# Fitting a minibinder to the helical face of BacB

How does a small protein grip a surface that is largely at home in water? This site on BacB, a protein from Bacillota, mixes charged and polar side chains with a few hydrophobic ones, spread over helices and a loop. A binder has to cover nonpolar surface while compensating any polar groups it takes out of solvent.

The BacB target sequence: MDKQQELLDLLSKAYNDPKINEYEGLKDKLFECAKRLTTNETNIGEVCYKLSTINSEYLARHHFEMPKSIIELQKFVTKEGQKYRGWASIGIWS

The starting minibinder, 87 residues long: SHLDLMADDLARVLFADGEKYIKADEFVEKALKVVKKYAKYVDAEEIEDLARKGAEVYQEINGDFIDIDQLMDQVYPVVRVLKEEAQ

Predicted complex (target, then binder):
């Protein structure tokens, strides 16, 4: 399956999870990330890295008690975002 | 801040062996040793709770062996949240 489609499916699942409503602002951030993927031709790794950071902040605020839909999203985005960060550090930045 | 110093100490401890991966229980053990050094300056009970719960989440995400670079990428956002709460 296309990585972008897999990410969009995970974002849709999290966005539509009613438990997300308890996490002020998270639903809007998920929507904006999905919009970036479909309209900007942005590097998917960059979006994943930003999502992993957003999710970690919300996990910390909620004592790592997040819905399963967010944990499954975090599984994907931490792996894909790390690939992007590794690429960025190899050639230029350290 | 003492939270920033604590996070930097944790990074030093985690990367000291040159290993790429760490087990969740070893991460907690090392994290709690570092937290103890800063106990007079930080909410050690809250940080211990976060470290234990975070380790469980990242063990679920990574399996038995957690990528240390990935873990530290997630520690710094947590530290940012803790600094906001301390203000």
């Amino acid at each position: 399956m296309d990585k972008q489609q897999e990410l969009l499916d995970l974002l849709s699942k999290a966005y539509n999870d009613p438990k997300i409503n308890e996490y002020e602002g998270l639903k809007d951030k998920l929507f904006e990330c999905a919009k970036r993927l479909t309209t900007n031709e942005t590097n998917i790794g960059e979006v994943c890295y930003k999502l992993s950071t957003i999710n970690s902040e919300y996990l910390a605020r909620h004592h790592f008690e997040m819905p399963k839909s967010i944990i499954e999203l975090q599984k994907f985005v931490t792996k894909e975002g790390q690939k992007y960060r590794g690429w960025a550090s190899i050639g230029i930045w350290s | 801040s003492h939270l920033d110093l604590m996070a930097d100490d944790l990074a030093r401890v985690l990367f000291a062996d040159g290993e790429k991966y760490i087990k969740a229980d070893e991460f907690v053990e090392k994290a709690l040793k570092v937290v103890k050094k800063y106990a007079k300056y930080v909410d050690a009970e809250e940080i211990e709770d976060l470290a234990r719960k975070g380790a469980e989440v990242y063990q679920e995400i990574n399996g038995d062996f957690i990528d240390i670079d990935q873990l530290m990428d997630q520690v710094y956002p947590v530290v940012r949240v803790l600094k906001e709460e301390a203000q």

All structures and binding changes here are computational predictions, not laboratory observations. Each design makes swaps in the template, meaning the best binder so far. BacB residues are always marked as the target's, and all others belong to the binder.

## Design 1

What happens with E60→L in helix 3 and D69→G in helix 4?

Prediction: Computed affinity is about unchanged, so the starting binder remains the template. Either side chain at position 60 only grazes target I71. D69 brushes target Q82 and R85, and glycine keeps just the touch on the glutamine. Although Q74 picks up packing against target T78, both swapped positions appear peripheral.

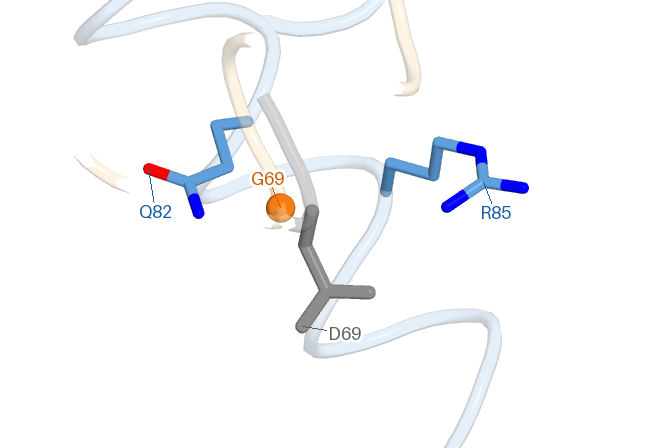
D69→G beside target Q82 and R85, with the old side chain in gray, the new residue in orange and the target's residues in blue. Throughout, dashed lines are the polar contacts of just the one model drawn; the text goes by what most predictions agree on, which may be fewer bonds.

## Design 2

How does the binder respond to I61→Q in helix 3 and Q74→Y in helix 4?

Prediction: It is expected to bind more weakly. In the template, I61 rests against target Q74 and K75, while the binder's own Q74 hydrogen-bonds to target S56 and Q74. The variant cannot be placed reliably, so what becomes of these contacts is unknown.

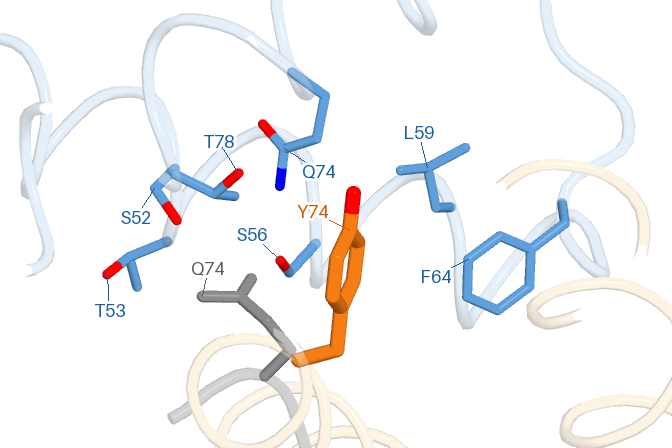
Q74→Y among target residues including S56, F64 and Q74.

## Design 3

What follows from L50→M and Y58→H, both in helix 3?

Prediction: The calculation disfavors the pair. Methionine keeps leucine's contact with target F64 and adds target A60. Histidine, however, loses tyrosine's hydrogen bonds to target S56 and Q74, perhaps because it is shorter, and D67 loses its bond to target Q82. The added packing seems insufficient compensation.

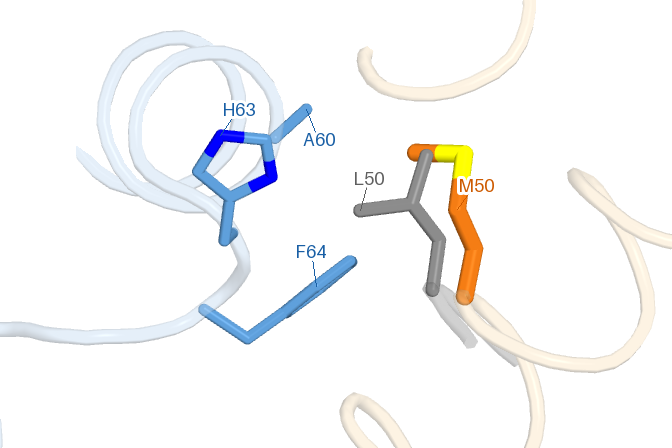
L50→M with target A60, H63 and F64.

## Design 4

What if Y58→R is paired with V81→L in helix 4?

Prediction: Modelled affinity falls sharply. The swaps replace the hydrogen-bonding tyrosine with a flexible cation and enlarge a valine that sits against target E57, A60 and R61. Either could disturb the fit, but no dependable structure emerges to settle the matter.

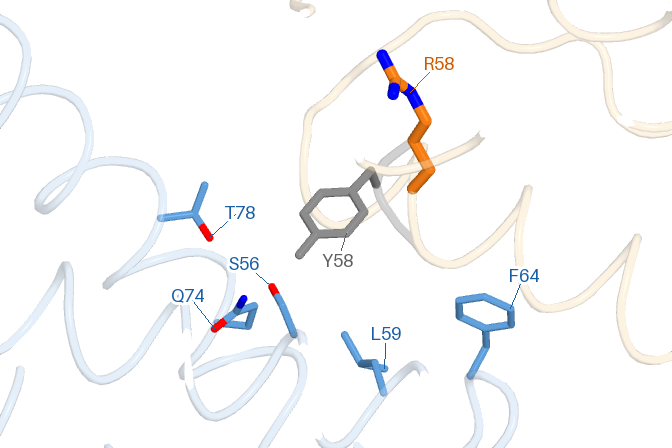
Y58→R with target S56, L59, F64, Q74 and T78.

## Design 5

How do V57→T in helix 3 and P77→I in helix 4 fare?

Prediction: This design is predicted to bind more tightly and becomes the template. Threonine preserves valine's packing against target F64. Isoleucine covers target T53 and S56, as proline did, and extends to target E57. Elsewhere, I61 gains contact with target T78 while V78 loses target A60.

Proline lacks the backbone hydrogen that helical hydrogen bonds use, so isoleucine may steady helix 4 as well as broaden its contact. The credit still belongs to the pair.

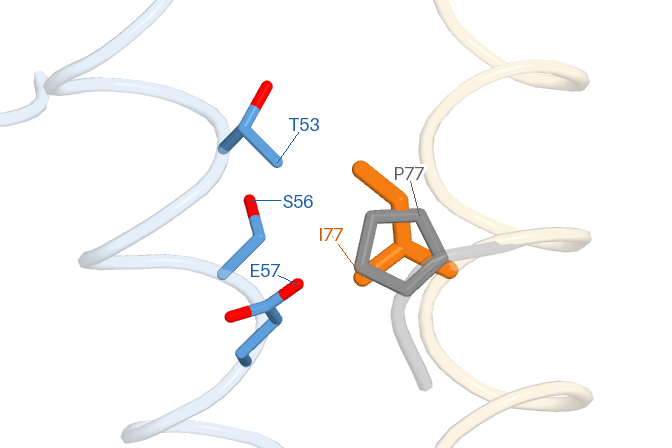
P77→I with target T53, S56 and E57.

## Design 6

What do I61→Q and V81→R do to this template?

Prediction: They bring a large predicted loss. I61 had packed against target Q74, K75 and T78, and V81 against target A60 and R61. An arginine facing target R61 could be repelled, and glutamine offers less nonpolar surface than isoleucine. Both ideas are conjecture, since the variant's position on BacB is uncertain.

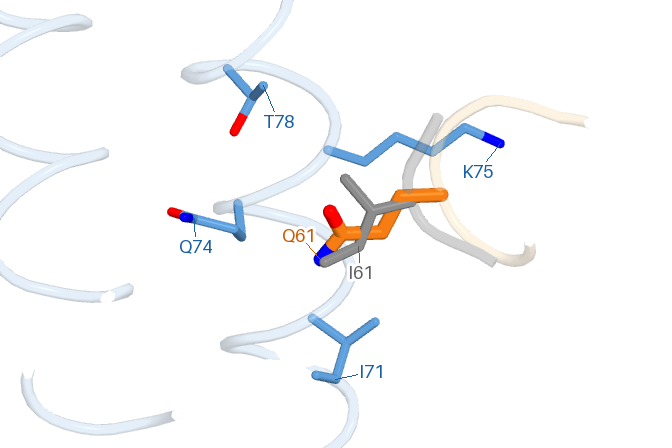
I61→Q with target I71, Q74, K75 and T78.

## Design 7

What happens when Y58→I and Q74→L make two hydrogen-bonding side chains nonpolar?

Prediction: The design is about level by the score, and the template stays. Both original residues bond to target S56, and neither new side chain can. I58 has no lasting target contact, but L74 takes over the tyrosine's packing on target F64, and T57 bonds to that phenylalanine's backbone. The new interactions may offset the old.

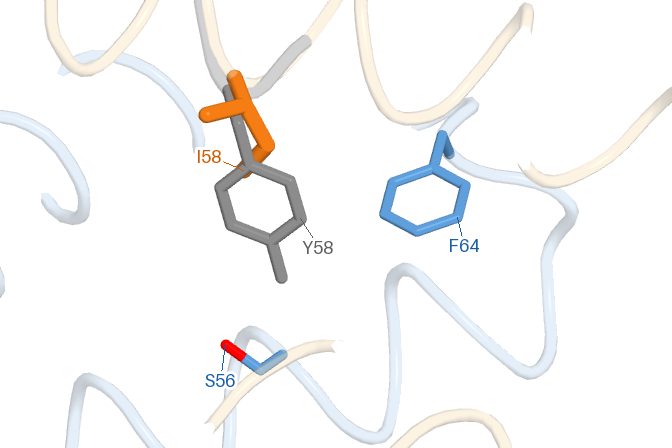
Y58→I with target S56 and F64.

## Design 8

Where do I61→D and Q74→S lead?

Prediction: Computed affinity falls. Aspartate gives up isoleucine's packing and only skims target K75. Serine loses glutamine's bond to target S56 and hardly reaches target F64. Both may be too short for these roles, and new packing by E46, K53 and Y58 does not rescue the design.

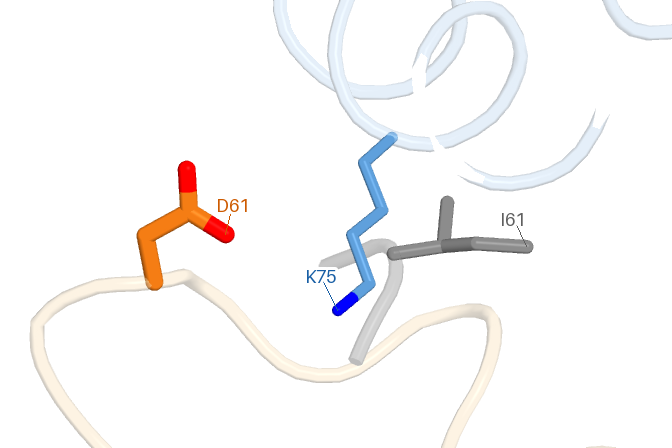
I61→D near target K75, with the old binder overlaid on the new pose.

## Design 9

What if I61→Q is combined with the loop swap D67→H?

Prediction: The calculation strongly disfavors it. Q61 holds on to target K75 but lets go of target Q74 and T78. Y58 also loses its bond to target S56 and its packing on target F64. Position 67 merely brushes target Q82 before and after, which casts suspicion on position 61 without isolating it.

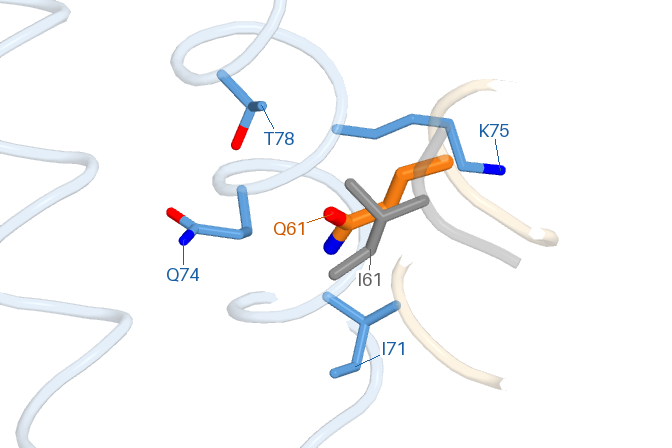
I61→Q shown alongside target I71, Q74, K75 and T78.

## Design 10

What does a single extra methylene, N62→Q in helix 3, do?

Prediction: Modelled affinity rises, and the swap joins the template. Asparagine grazes target T78, whereas glutamine has no persistent target contact, so direct contacts do not explain the result. The effect may be indirect: binder Q74 now bonds to the backbone of target S56 and packs against target S56 and F64. Meanwhile, Y58 leaves target F64 and I61 leaves target T78.

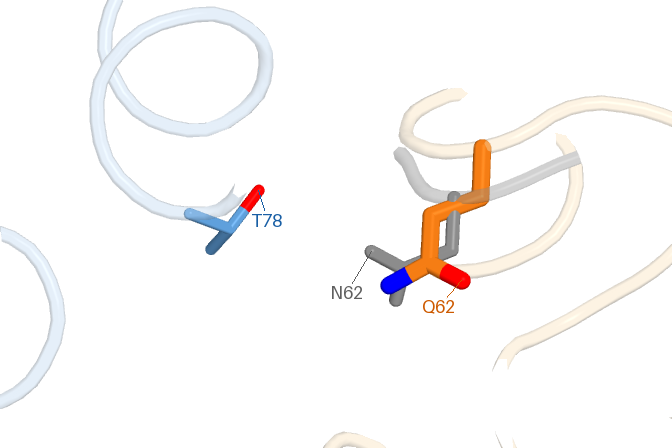
N62→Q near target T78.

## Design 11

How does the template take I61→R together with E84→N in helix 4?

Prediction: It is expected to bind far more weakly. Neither new residue engages BacB steadily, so I61's packing on target Q74 and K75 disappears along with E84's salt bridge to target R61. The binder shifts, making some new contacts but breaking Q70's bonds to target T78 and Q82. Repulsion between the new arginine and target K75 may contribute.

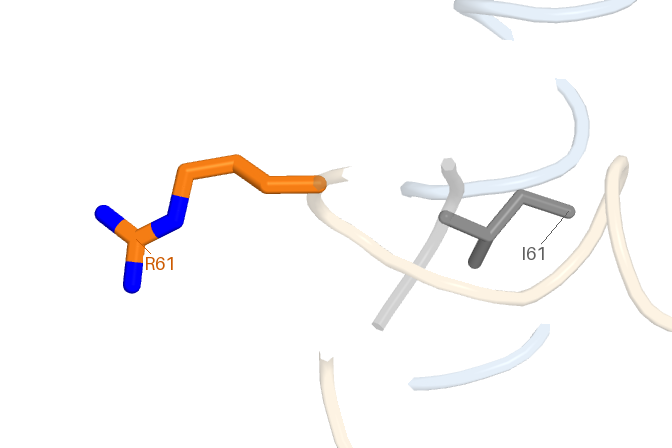
I61→R with the old binder overlaid on the new pose and no target residue near enough to draw.

## Design 12

What comes of two hydrophobic exchanges, L50→I and V81→F?

Prediction: The result is inferior by the score. Position 50 keeps target F64 but loses target H63. Phenylalanine adds target E57 to valine's contacts with target A60 and R61, yet E84's salt bridge breaks and K53 leaves target F64. The large ring may gain its contact at a neighbor's expense.

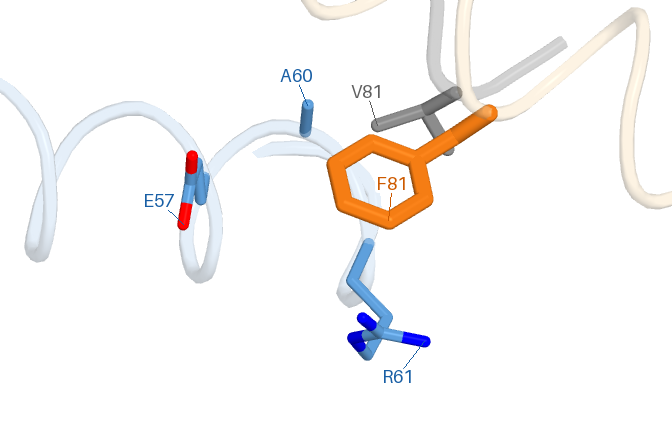
V81→F with target E57, A60 and R61.

## Design 13

What is the effect of E46→H in helix 3 with Q74→R?

Prediction: The pair gives a predicted loss. Histidine retains little of glutamate's contact with target H63. Arginine bonds to target T78, abandoning glutamine's hold on target S56 and F64, and V78 comes away from target A60 and F64. Despite new contacts from Y58 and Q62, the longer side chain seems a poor fit.

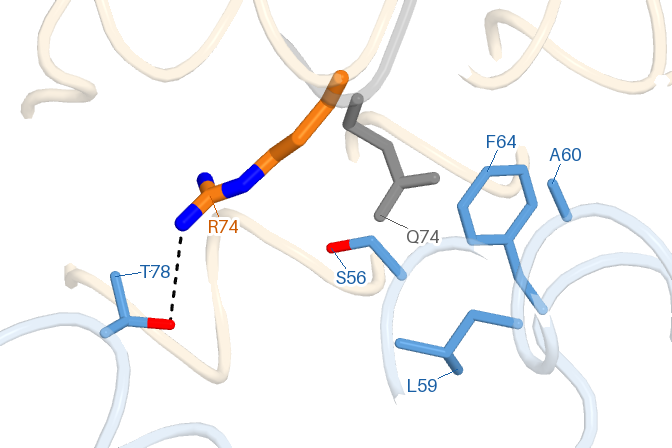
Q74→R with target S56, L59, A60, F64 and T78.

## Design 14

What happens with I61→W and D67→Q?

Prediction: Computed affinity drops steeply. Tryptophan keeps target Q74, loses target K75 and reaches target L59 and I71, while position 67 loses its faint touch on target Q82. D69 gains a bond to that glutamine, but E60 leaves target I71 and Q70 loses its bond to the backbone of target T78. The bulky indole may displace its neighbors.

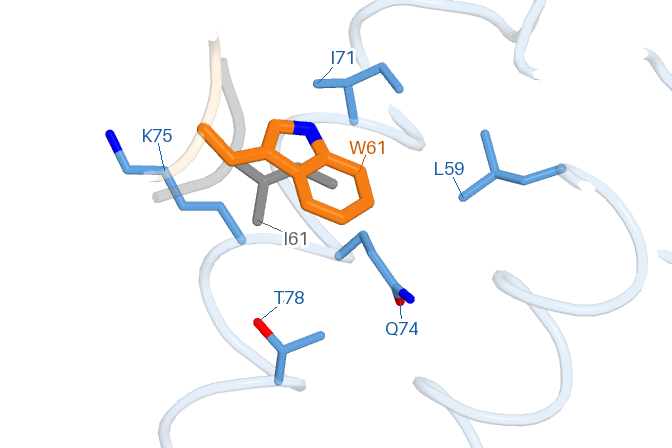
I61→W with target L59, I71, Q74, K75 and T78.

## Design 15

How does I61→W fare alongside E84→N?

Prediction: This design is far inferior by the score. Tryptophan retains isoleucine's contacts with target Q74 and K75 and adds target L59 and I71. However, E60 again leaves target I71, and neutral N84 cannot replace the salt bridge to target R61. Touching more residues does not guarantee a better fit.

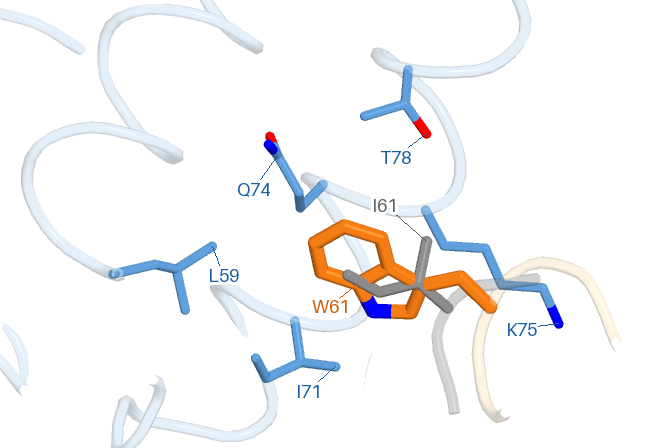
I61→W amid target L59, I71, Q74, K75 and T78.

## Design 16

Where do D67→E and Q74→K take the binder?

Prediction: It is predicted to bind more weakly. Position 67 stays on the fringe of target Q82. Lysine bonds to target S52 and S56, but lacks glutamine's backbone bond and its packing on target S56 and F64. As with arginine here, V78 loses target A60 and F64, suggesting that long cations unsettle the adjacent packing.

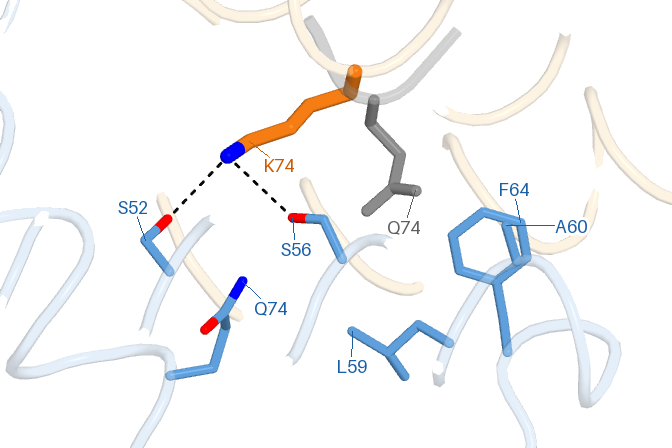
Q74→K among target residues including S52, S56 and F64.

## Design 17

What results from F15→Y in helix 1 and Q70→I in helix 4?

Prediction: The calculation favors this design, and both swaps enter the template. Q70 had hydrogen-bonded to target Q82 and the backbone of target T78. Isoleucine packs against both residues, and Y58 gains a bond to target Q74. Polar side chains have carbon surfaces too, which isoleucine may cover with less cost in shedding water. Position 15 has no stable target contact in either form, though an effect through the fold remains possible.

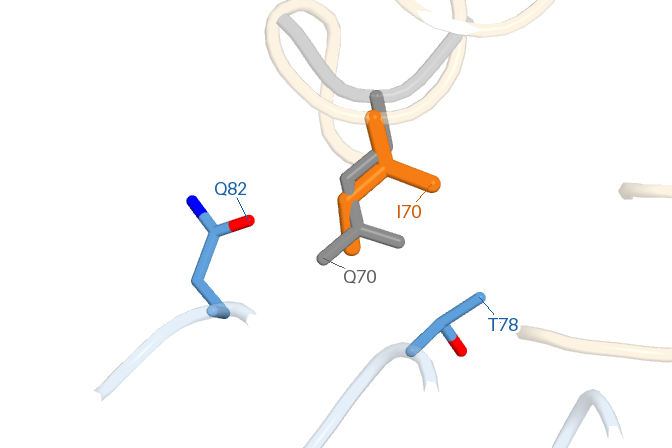
Q70→I with target T78 and Q82.

## Design 18

What about Q59→E in helix 3 and D64→P in the following loop?

Prediction: Modelled affinity holds roughly steady, and the template is kept. Neither position makes sustained contact with BacB before or after, consistent with their tolerating these changes in charge and flexibility.

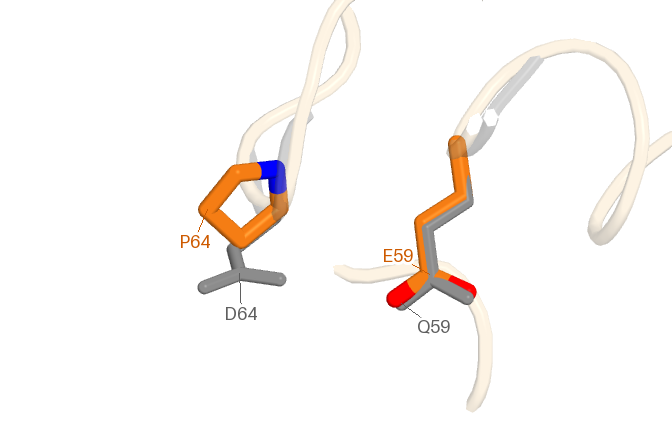
Q59→E and D64→P, with no target residue close enough to draw.

## What BacB asks of a binder

The best binder overall is design 17: SHLDLMADDLARVLYADGEKYIKADEFVEKALKVVKKYAKYVDAEEIEDLARKGAETYQEIQGDFIDIDILMDQVYIVVRVLKEEAQ

It carries F15→Y, V57→T, N62→Q, Q70→I and P77→I. It is predicted to bind far more tightly than the starting binder, and its interface is modelled with confidence.

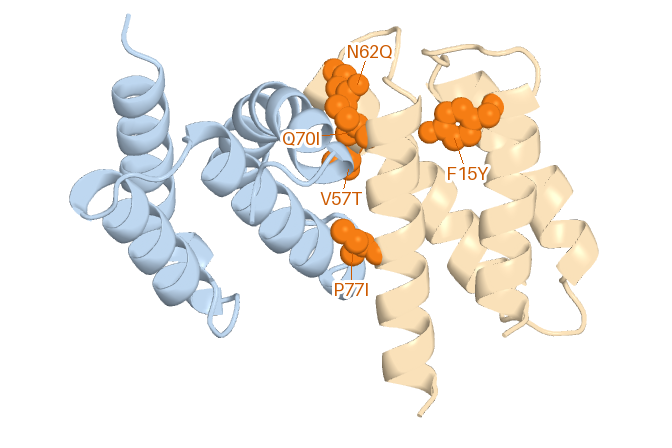
The final complex, with BacB in pale blue, the binder in pale orange and side chains that differ from the start as orange spheres.

The predictions favor compact, branched hydrophobic side chains along helices 3 and 4, even opposite polar residues. I61 lies against target Q74 and K75, I70 against target T78 and Q82, I77 against target T53, S56 and E57, and V81 against target A60 and R61. L50, K53, T57 and V78 gather around target F64.

Within this packing, Y58 and binder Q74 hydrogen-bond to target S56, although an isoleucine and leucine pair does about as well. Complementary charges complete the modelled interface: K53 with target E65, D73 with target R85, R80 with target E57, and E84 with target R61. Just off the interface, glutamine is favored over asparagine at position 62.

The calculation disfavors every design with a polar, charged or bulky replacement for I61, a larger residue at position 81, histidine or arginine at 58, or tyrosine, serine, arginine or lysine at 74. The same holds for those replacing L50 or E84. These swaps all came in pairs, so individual blame is an inference. Taken together, the predictions favor side chains that fit closely while leaving their neighbors' packing and salt bridges largely intact.